Nanobody design against large ribosomal subunit protein eL38

Target, eL38 from Euteleostomi: MFQPRSPRLVAMPRKIEEIKDFLLTARRKDAKSVKIKKNKDNVKFKVRCSRYLYTLVITDKEKAEKLKQSLPPGLAVKELK

Starting nanobody, numbered sequentially along the chain rather than by an antibody scheme: QVQLVESGGGLVQAGASLRLSCAASGSGAGADDNEMGWYRQAPGKQRELVAAIESDGIDINYADSVKGRFTISRDRAKNMVYLQMNSLKPEDTAVYYCNFELVSGSRVDFSWGQGTQVTVSS

Co-folded model of the target and the binder:
Amino acid sequence: MFQPRSPRLVAMPRKIEEIKDFLLTARRKDAKSVKIKKNKDNVKFKVRCSRYLYTLVITDKEKAEKLKQSLPPGLAVKELK
Amino acid sequence: QVQLVESGGGLVQAGASLRLSCAASGSGAGADDNEMGWYRQAPGKQRELVAAIESDGIDINYADSVKGRFTISRDRAKNMVYLQMNSLKPEDTAVYYCNFELVSGSRVDFSWGQGTQVTVSS
């Protein structure tokens, strides 16, 4: 999948693997909004910052609901269809 | 693996227009949940978002610096994404990279094109 010669450089700033890291990203001063898409088998969260879109995918719907409730209160949140 | 091929870059004068195209192919290009977009990187700067469009063709993000001048669109049937760049400025000079985000289960995979150079002279 990723090119083997660049595994350290593959620390792509767009990929978020843990809920705590997504919350830290959403708390950044340059975070502008969060979009949430509920799919059949997962829930996708995407935070827009000044330079990047950051994505976290969660398959546990209870954890996804807890994350939604934990988002910073002043951050714009949009649920996609 | 999704493979991306960009085209449409070039050298133009300030105020001109260019249209970039990106074709996605390979395993995963037709997935239901994906996002395609354009990022750019100027010499000595970090790669930054220009525009991104979800697979529904409706949900779009633009960098503030390009709003009103650039338009992203996609043709889902052809697995194409386009960037119409109007009113180009010298500060838009950069290598423009096509990006494909594939969501499958709990995984998010990213593919990048090789880049296409856009140079805007004053």

Every structure here, and every gain, loss or lack of change in binding, is a computed estimate rather than a measurement.

Round 1. The starting nanobody is the first template, the design on which replacements are made and against which they are judged. E35Y/D59R removes two of its acids: E35 in CDR1 forms a salt bridge with target K46, and D59 in CDR2 pairs with target K35 and rests against L80. Predicted binding is greatly reduced, and the template stays. The variant cannot be placed reliably. Losing both charge pairs while bringing arginine near lysines is a plausible cause, though the two effects cannot be separated.

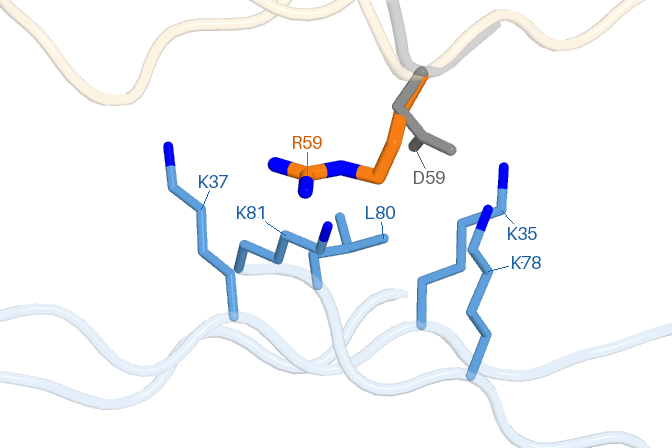
D59R overlaid on the template's pose near target K35, K78 and L80, with the old side chain gray, the new one orange and target residues blue. In every panel, a dashed line is a polar contact in that particular model; the discussion ignores those that don't recur across predictions.

Round 2. D33Y/E35L alters CDR1, where D33 forms salt bridges with target K37 and K44 and a hydrogen bond to N39, and E35 pairs with target K46. Predicted affinity falls sharply, and the pair is dropped. No dependable pose emerges. Two bulky, uncharged side chains probably make poor partners for this lysine-rich sheet.

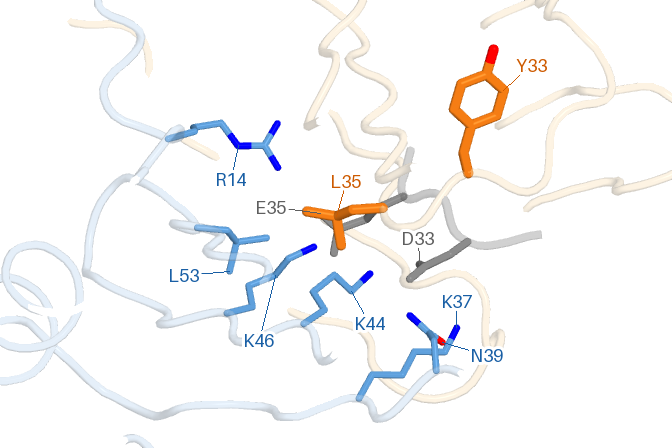
D33Y/E35L overlaid on the template's pose near target K37, N39, K44 and K46.

Round 3. G105M/V108L enlarges two CDR3 residues. G105 makes a backbone hydrogen bond to target N42, and V108 lies against target T55 and V57. The calculation disfavors the pair, so the template is kept. The binding geometry is uncertain, but methionine may restrict a backbone that glycine leaves flexible, or leucine may crowd the strand.

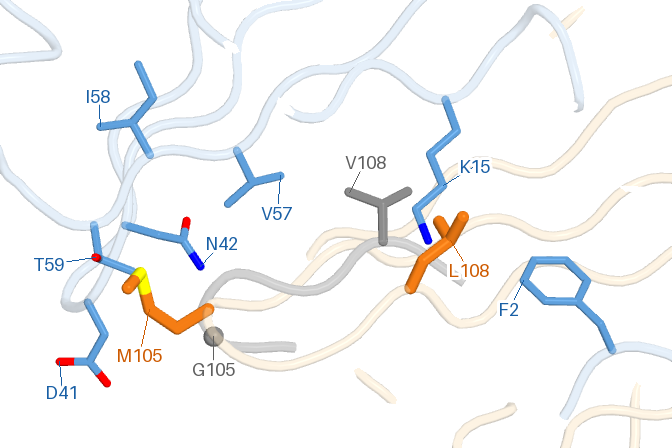
G105M/V108L overlaid on the template's pose near target N42, V57 and T59.

Round 4. F110D puts an acid in place of a CDR3 ring that leans on target R14 and K15. The replacement is computed to be unfavorable and is discarded. Although the model finds no settled pose, this single change suggests that the position benefits more from nonpolar surface than from opposite charge. Arginine and lysine have long hydrocarbon stems as well as charged tips.

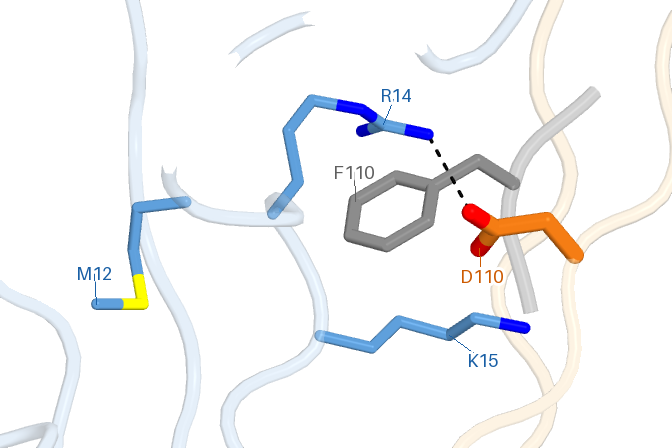
F110D beside target M12, R14 and K15.

Round 5. D33Y/E54Y replaces two binder acids that share target K44 as a partner; D33 also reaches target K37 and N39, while E54 comes from CDR2. Predicted binding is reduced, and neither tyrosine is kept. The pose is unresolved. Stripping both charges from around one lysine, or adding two large rings there, could be responsible.

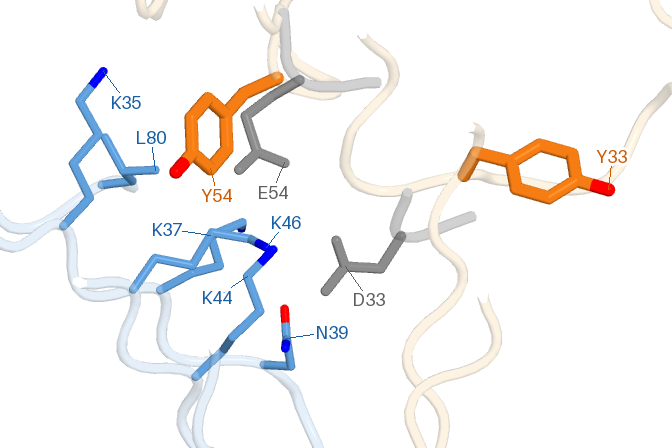
D33Y/E54Y beside target K35, K37, N39 and K44.

Round 6. R107S shortens a CDR3 residue with no lasting target contact. Predicted binding is essentially unchanged, and the template stands. The serine grazes target K15, and framework Q46 of the binder now meets target R51. Position 107 appears peripheral, which would explain why removing its positive charge matters little even against a basic target.

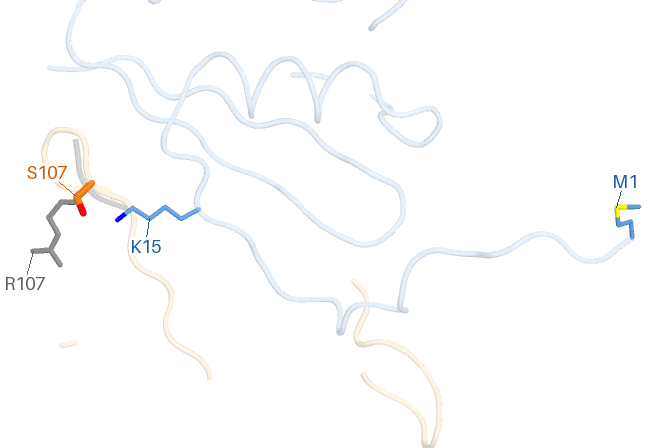
R107S with target M1 and K15.

Round 7. E101W/S106Y adds two aromatics to CDR3. E101 forms salt bridges with target K44 and K46 and a hydrogen bond to T55, whereas S106 only skims target V57 and T59. The variant is inferior by the score and is set aside. Its placement is unreliable. Burying tryptophan where an acid balanced lysines seems the likelier cost, but the tyrosine may contribute.

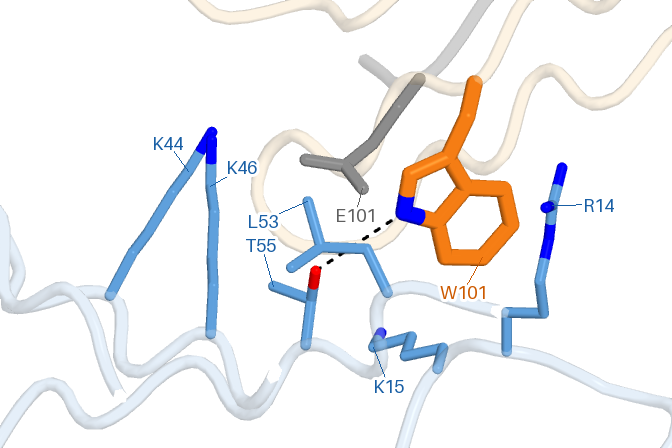
E101W beside target K44, K46 and T55.

Round 8. I60L/F110I changes I60 in CDR2, at the edge of contact with target K35, and F110, which lies along target R14 and K15. The calculation finds the pair about neutral, so the template remains. I110 holds no steady contact, and binder E101 loses its bridge to target K44. However, binder L60 gains a backbone hydrogen bond to target K35, binder D56 pairs with target K37, and binder V108 and D109 engage target K15. These gains may offset the losses.

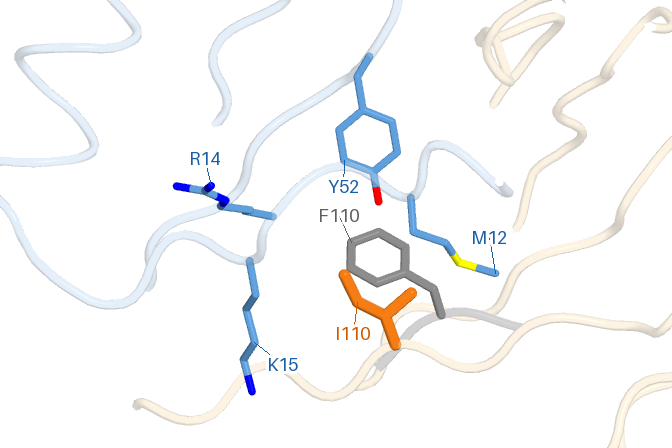
F110I near target M12, R14 and K15.

Round 9. D33G/I60V removes the side chain that engages target K37, N39 and K44, and trims the residue bordering target K35. Predicted affinity holds roughly level, and the pair is not adopted. G33 and V60 make backbone hydrogen bonds to target K44 and K35, respectively. The charge at binder position 33 thus seems dispensable here, perhaps because backbone bonds compensate.

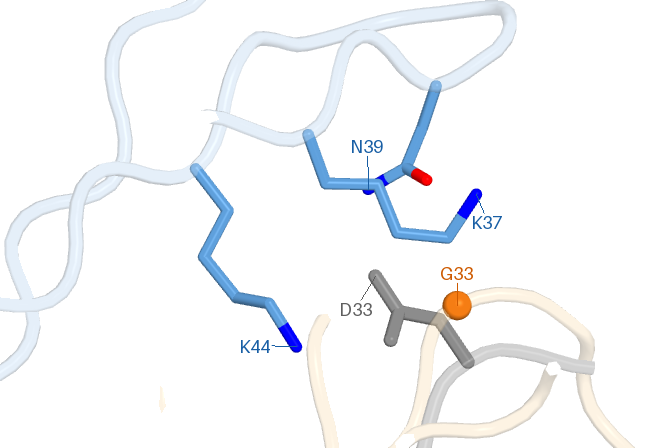
D33G beside target K37, N39 and K44.

Round 10. A52L enlarges a CDR2 residue that only brushes target L53. Predicted binding is greatly improved, and this variant becomes the template. Leucine still makes just glancing contact with L53, but the whole pose shifts. Binder E35 gains a salt bridge with target K35, and framework Y39 hydrogen-bonds to the backbone of target A11. Binder R47 and L49 give up backbone bonds to target Y52 and R51. Local contacts do not explain the gain; the added bulk may steer the nanobody into a better overall fit.

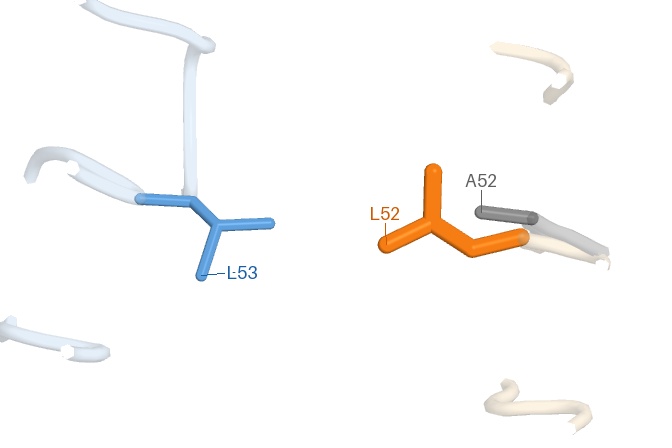
A52L beside target L53, with the two binders superimposed.

Round 11. D33E/G105V lengthens the acid contacting target K37, N39 and K44, and replaces the glycine whose backbone bonds to target N42. Predicted affinity drops steeply, leaving the template in place. No trustworthy pose is found. Glutamate preserves the charge, so suspicion falls on its longer reach or, as in round 3, on the loss of glycine.

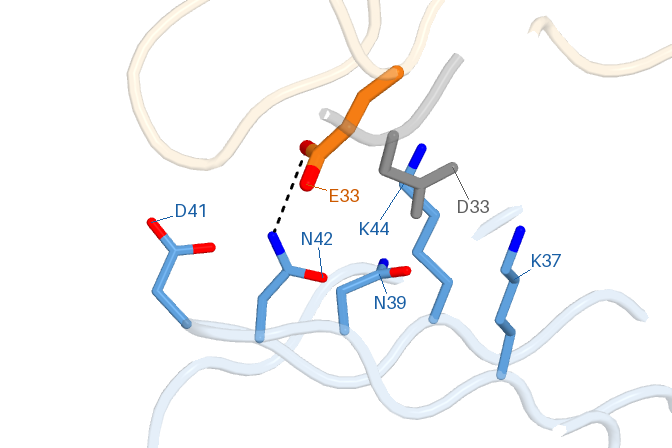
D33E beside target K37, N39, N42 and K44.

Round 12. D33N/L52A neutralizes the acid bridging to target K44 and restores alanine next to target L53. The pair is strongly disfavored by the calculation and is not retained. N33 only skirts target K37 and N39. The pose shifts, recovering the original backbone bonds of binder R47 and L49 and losing the E35 and Y39 bonds gained in round 10. This reversal points toward the loss of leucine, although asparagine may share responsibility.

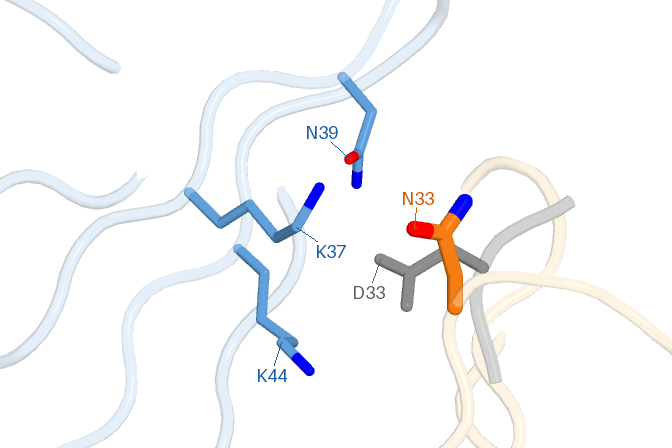
D33N beside target K37, N39 and K44.

Round 13. S106F/F110M adds a ring at the margin of target V57 and T59 and removes the one now covering target P13, R14 and K15. Predicted binding is much reduced, and the template carries on. With the pose in doubt, the cause is open: phenylalanine may crowd the loop, or flexible methionine may cover the patch less well.

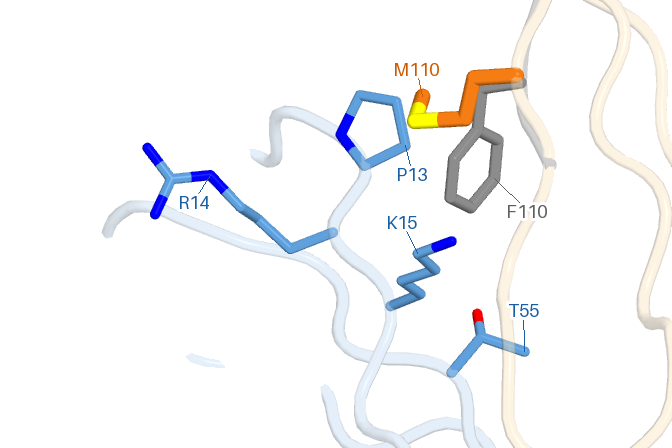
F110M overlaid on the template's pose near target P13, R14, K15 and T55.

Round 14. E35G/D59N removes two binder acids. In this template E35 pairs with target K35 and K46, while D59 pairs with target K35 and K78 and touches L80. The variant is far inferior by the score and is abandoned. It has no well-defined pose. Because neither replacement adds bulk, lost charge pairing is a likely explanation, and every variant lacking E35 has fared badly.

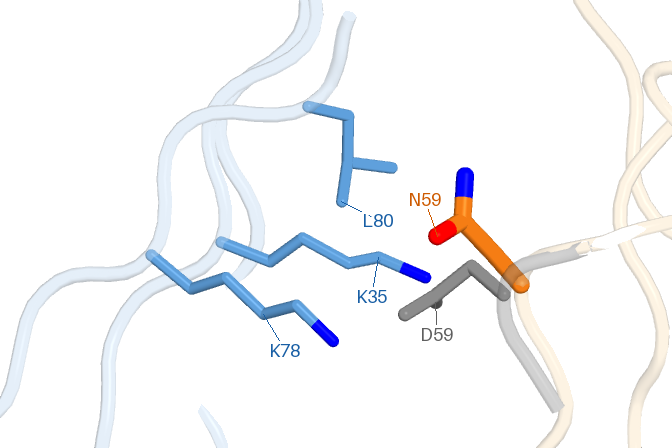
D59N overlaid on the template's pose near target K35, K78 and L80.

Round 15. D59H/F110W changes the acid beside target K35, K78 and L80, and enlarges the ring on target P13, R14 and K15. Predicted affinity rises, and both replacements enter the template. H59 keeps the L80 contact without the salt bridges, while W110 covers the same patch and extends to target T55. The broader ring plausibly helps, though neither replacement is tested alone. The acid at 59 proves expendable in this combination, which directs suspicion toward the loss of E35 in rounds 1 and 14.

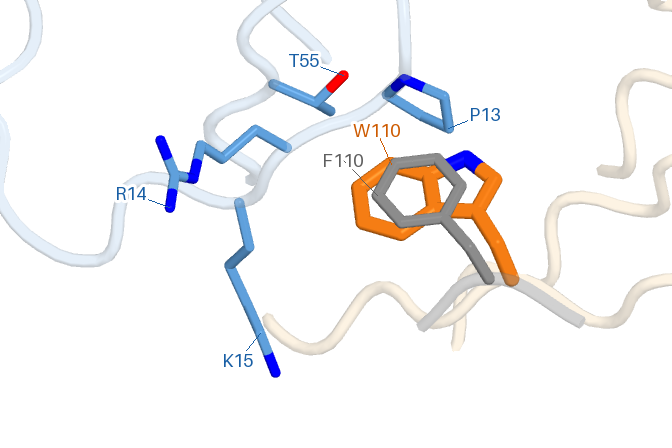
F110W beside target P13, R14, K15 and T55.

Round 16. R107S returns on the new template, where the arginine again lacks a stable target partner. The replacement is computed to be about neutral and is not carried forward. Serine makes only marginal contact with target V57, consistent with a position on the rim of the interface.

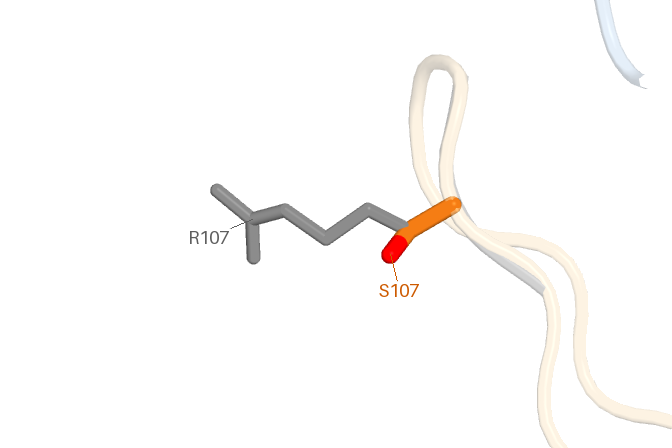
R107S, with no target residue near enough to be drawn.

Round 17. R107K exchanges the same unengaged arginine for another base. Predicted binding is practically unchanged, so arginine stays. Lysine finds no steady partner either. Binder D33 loses its bonds to target N39 and K44, and binder E48 its bridge to target R8, without evident cost; nothing at position 107 explains these distant changes.

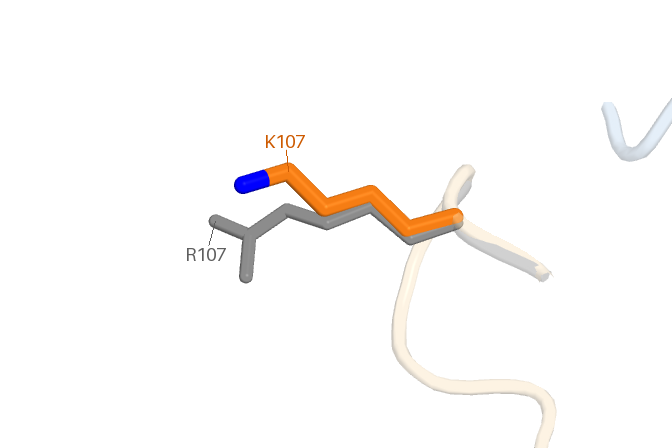
R107K, with no target residue close enough to be shown.

Round 18. D33Q/N61F replaces the acid bonded to target K37, N39 and K44, along with a CDR2 asparagine that just reaches target K35. The calculation favors the pair, which becomes the template. Q33 trades salt bridges for hydrogen bonds to target N39, D41 and N42, and F61 settles against target L9 and R48. A neutral amide can bond to both amides and acids, and the ring adds nonpolar contact, so either or both may account for the gain.

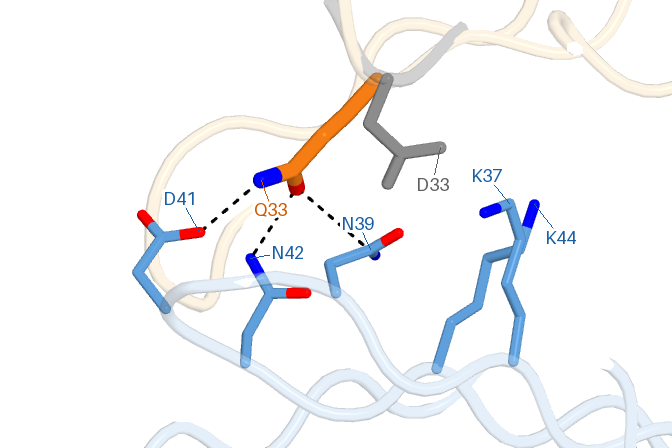
D33Q beside target K37, N39, D41, N42 and K44.

The best design carries D33Q/A52L/D59H/N61F/F110W. Its interface is modelled with confidence, and its predicted binding is greatly improved over the start.

Its sequence: QVQLVESGGGLVQAGASLRLSCAASGSGAGADQNEMGWYRQAPGKQRELVALIESDGIHIFYADSVKGRFTISRDRAKNMVYLQMNSLKPEDTAVYYCNFELVSGSRVDWSWGQGTQVTVSS

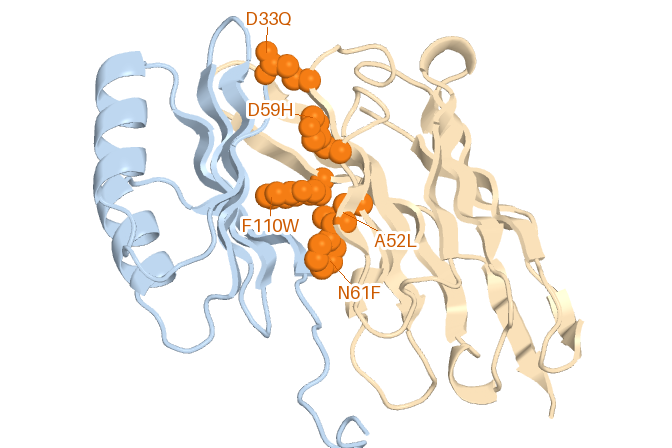
The whole final complex, with the target pale blue, the binder pale orange and side chains that differ from the start as orange spheres.

Against eL38, the predictions favor an acidic center surrounded by nonpolar contacts. Binder E35, E54 and E101 together meet target K35, K44 and K46. Removing any of them is unfavorable wherever it is tried, though always alongside another replacement. Other acids seem optional: position 33 accepts glutamine facing target N39, D41 and N42, and position 59 accepts histidine against target L80.

Around this center, the calculations favor leucine at binder position 52, the only gain traced to a single replacement and apparently an effect on the pose. The best design also has tryptophan at 110 along target P13 to K15 and phenylalanine at 61 against target L9 and R48. Binder V103 and V108 cover target V57, while framework residues, including Y39, E48, L49 and W112, hold the target stretch from R8 to P13.

The predictions argue against aspartate at binder position 110 and, less firmly because the evidence comes from pairs, against tyrosine at 33, replacing G105, or aromatics at 106. Position 107 offers little predicted gain from either serine or lysine.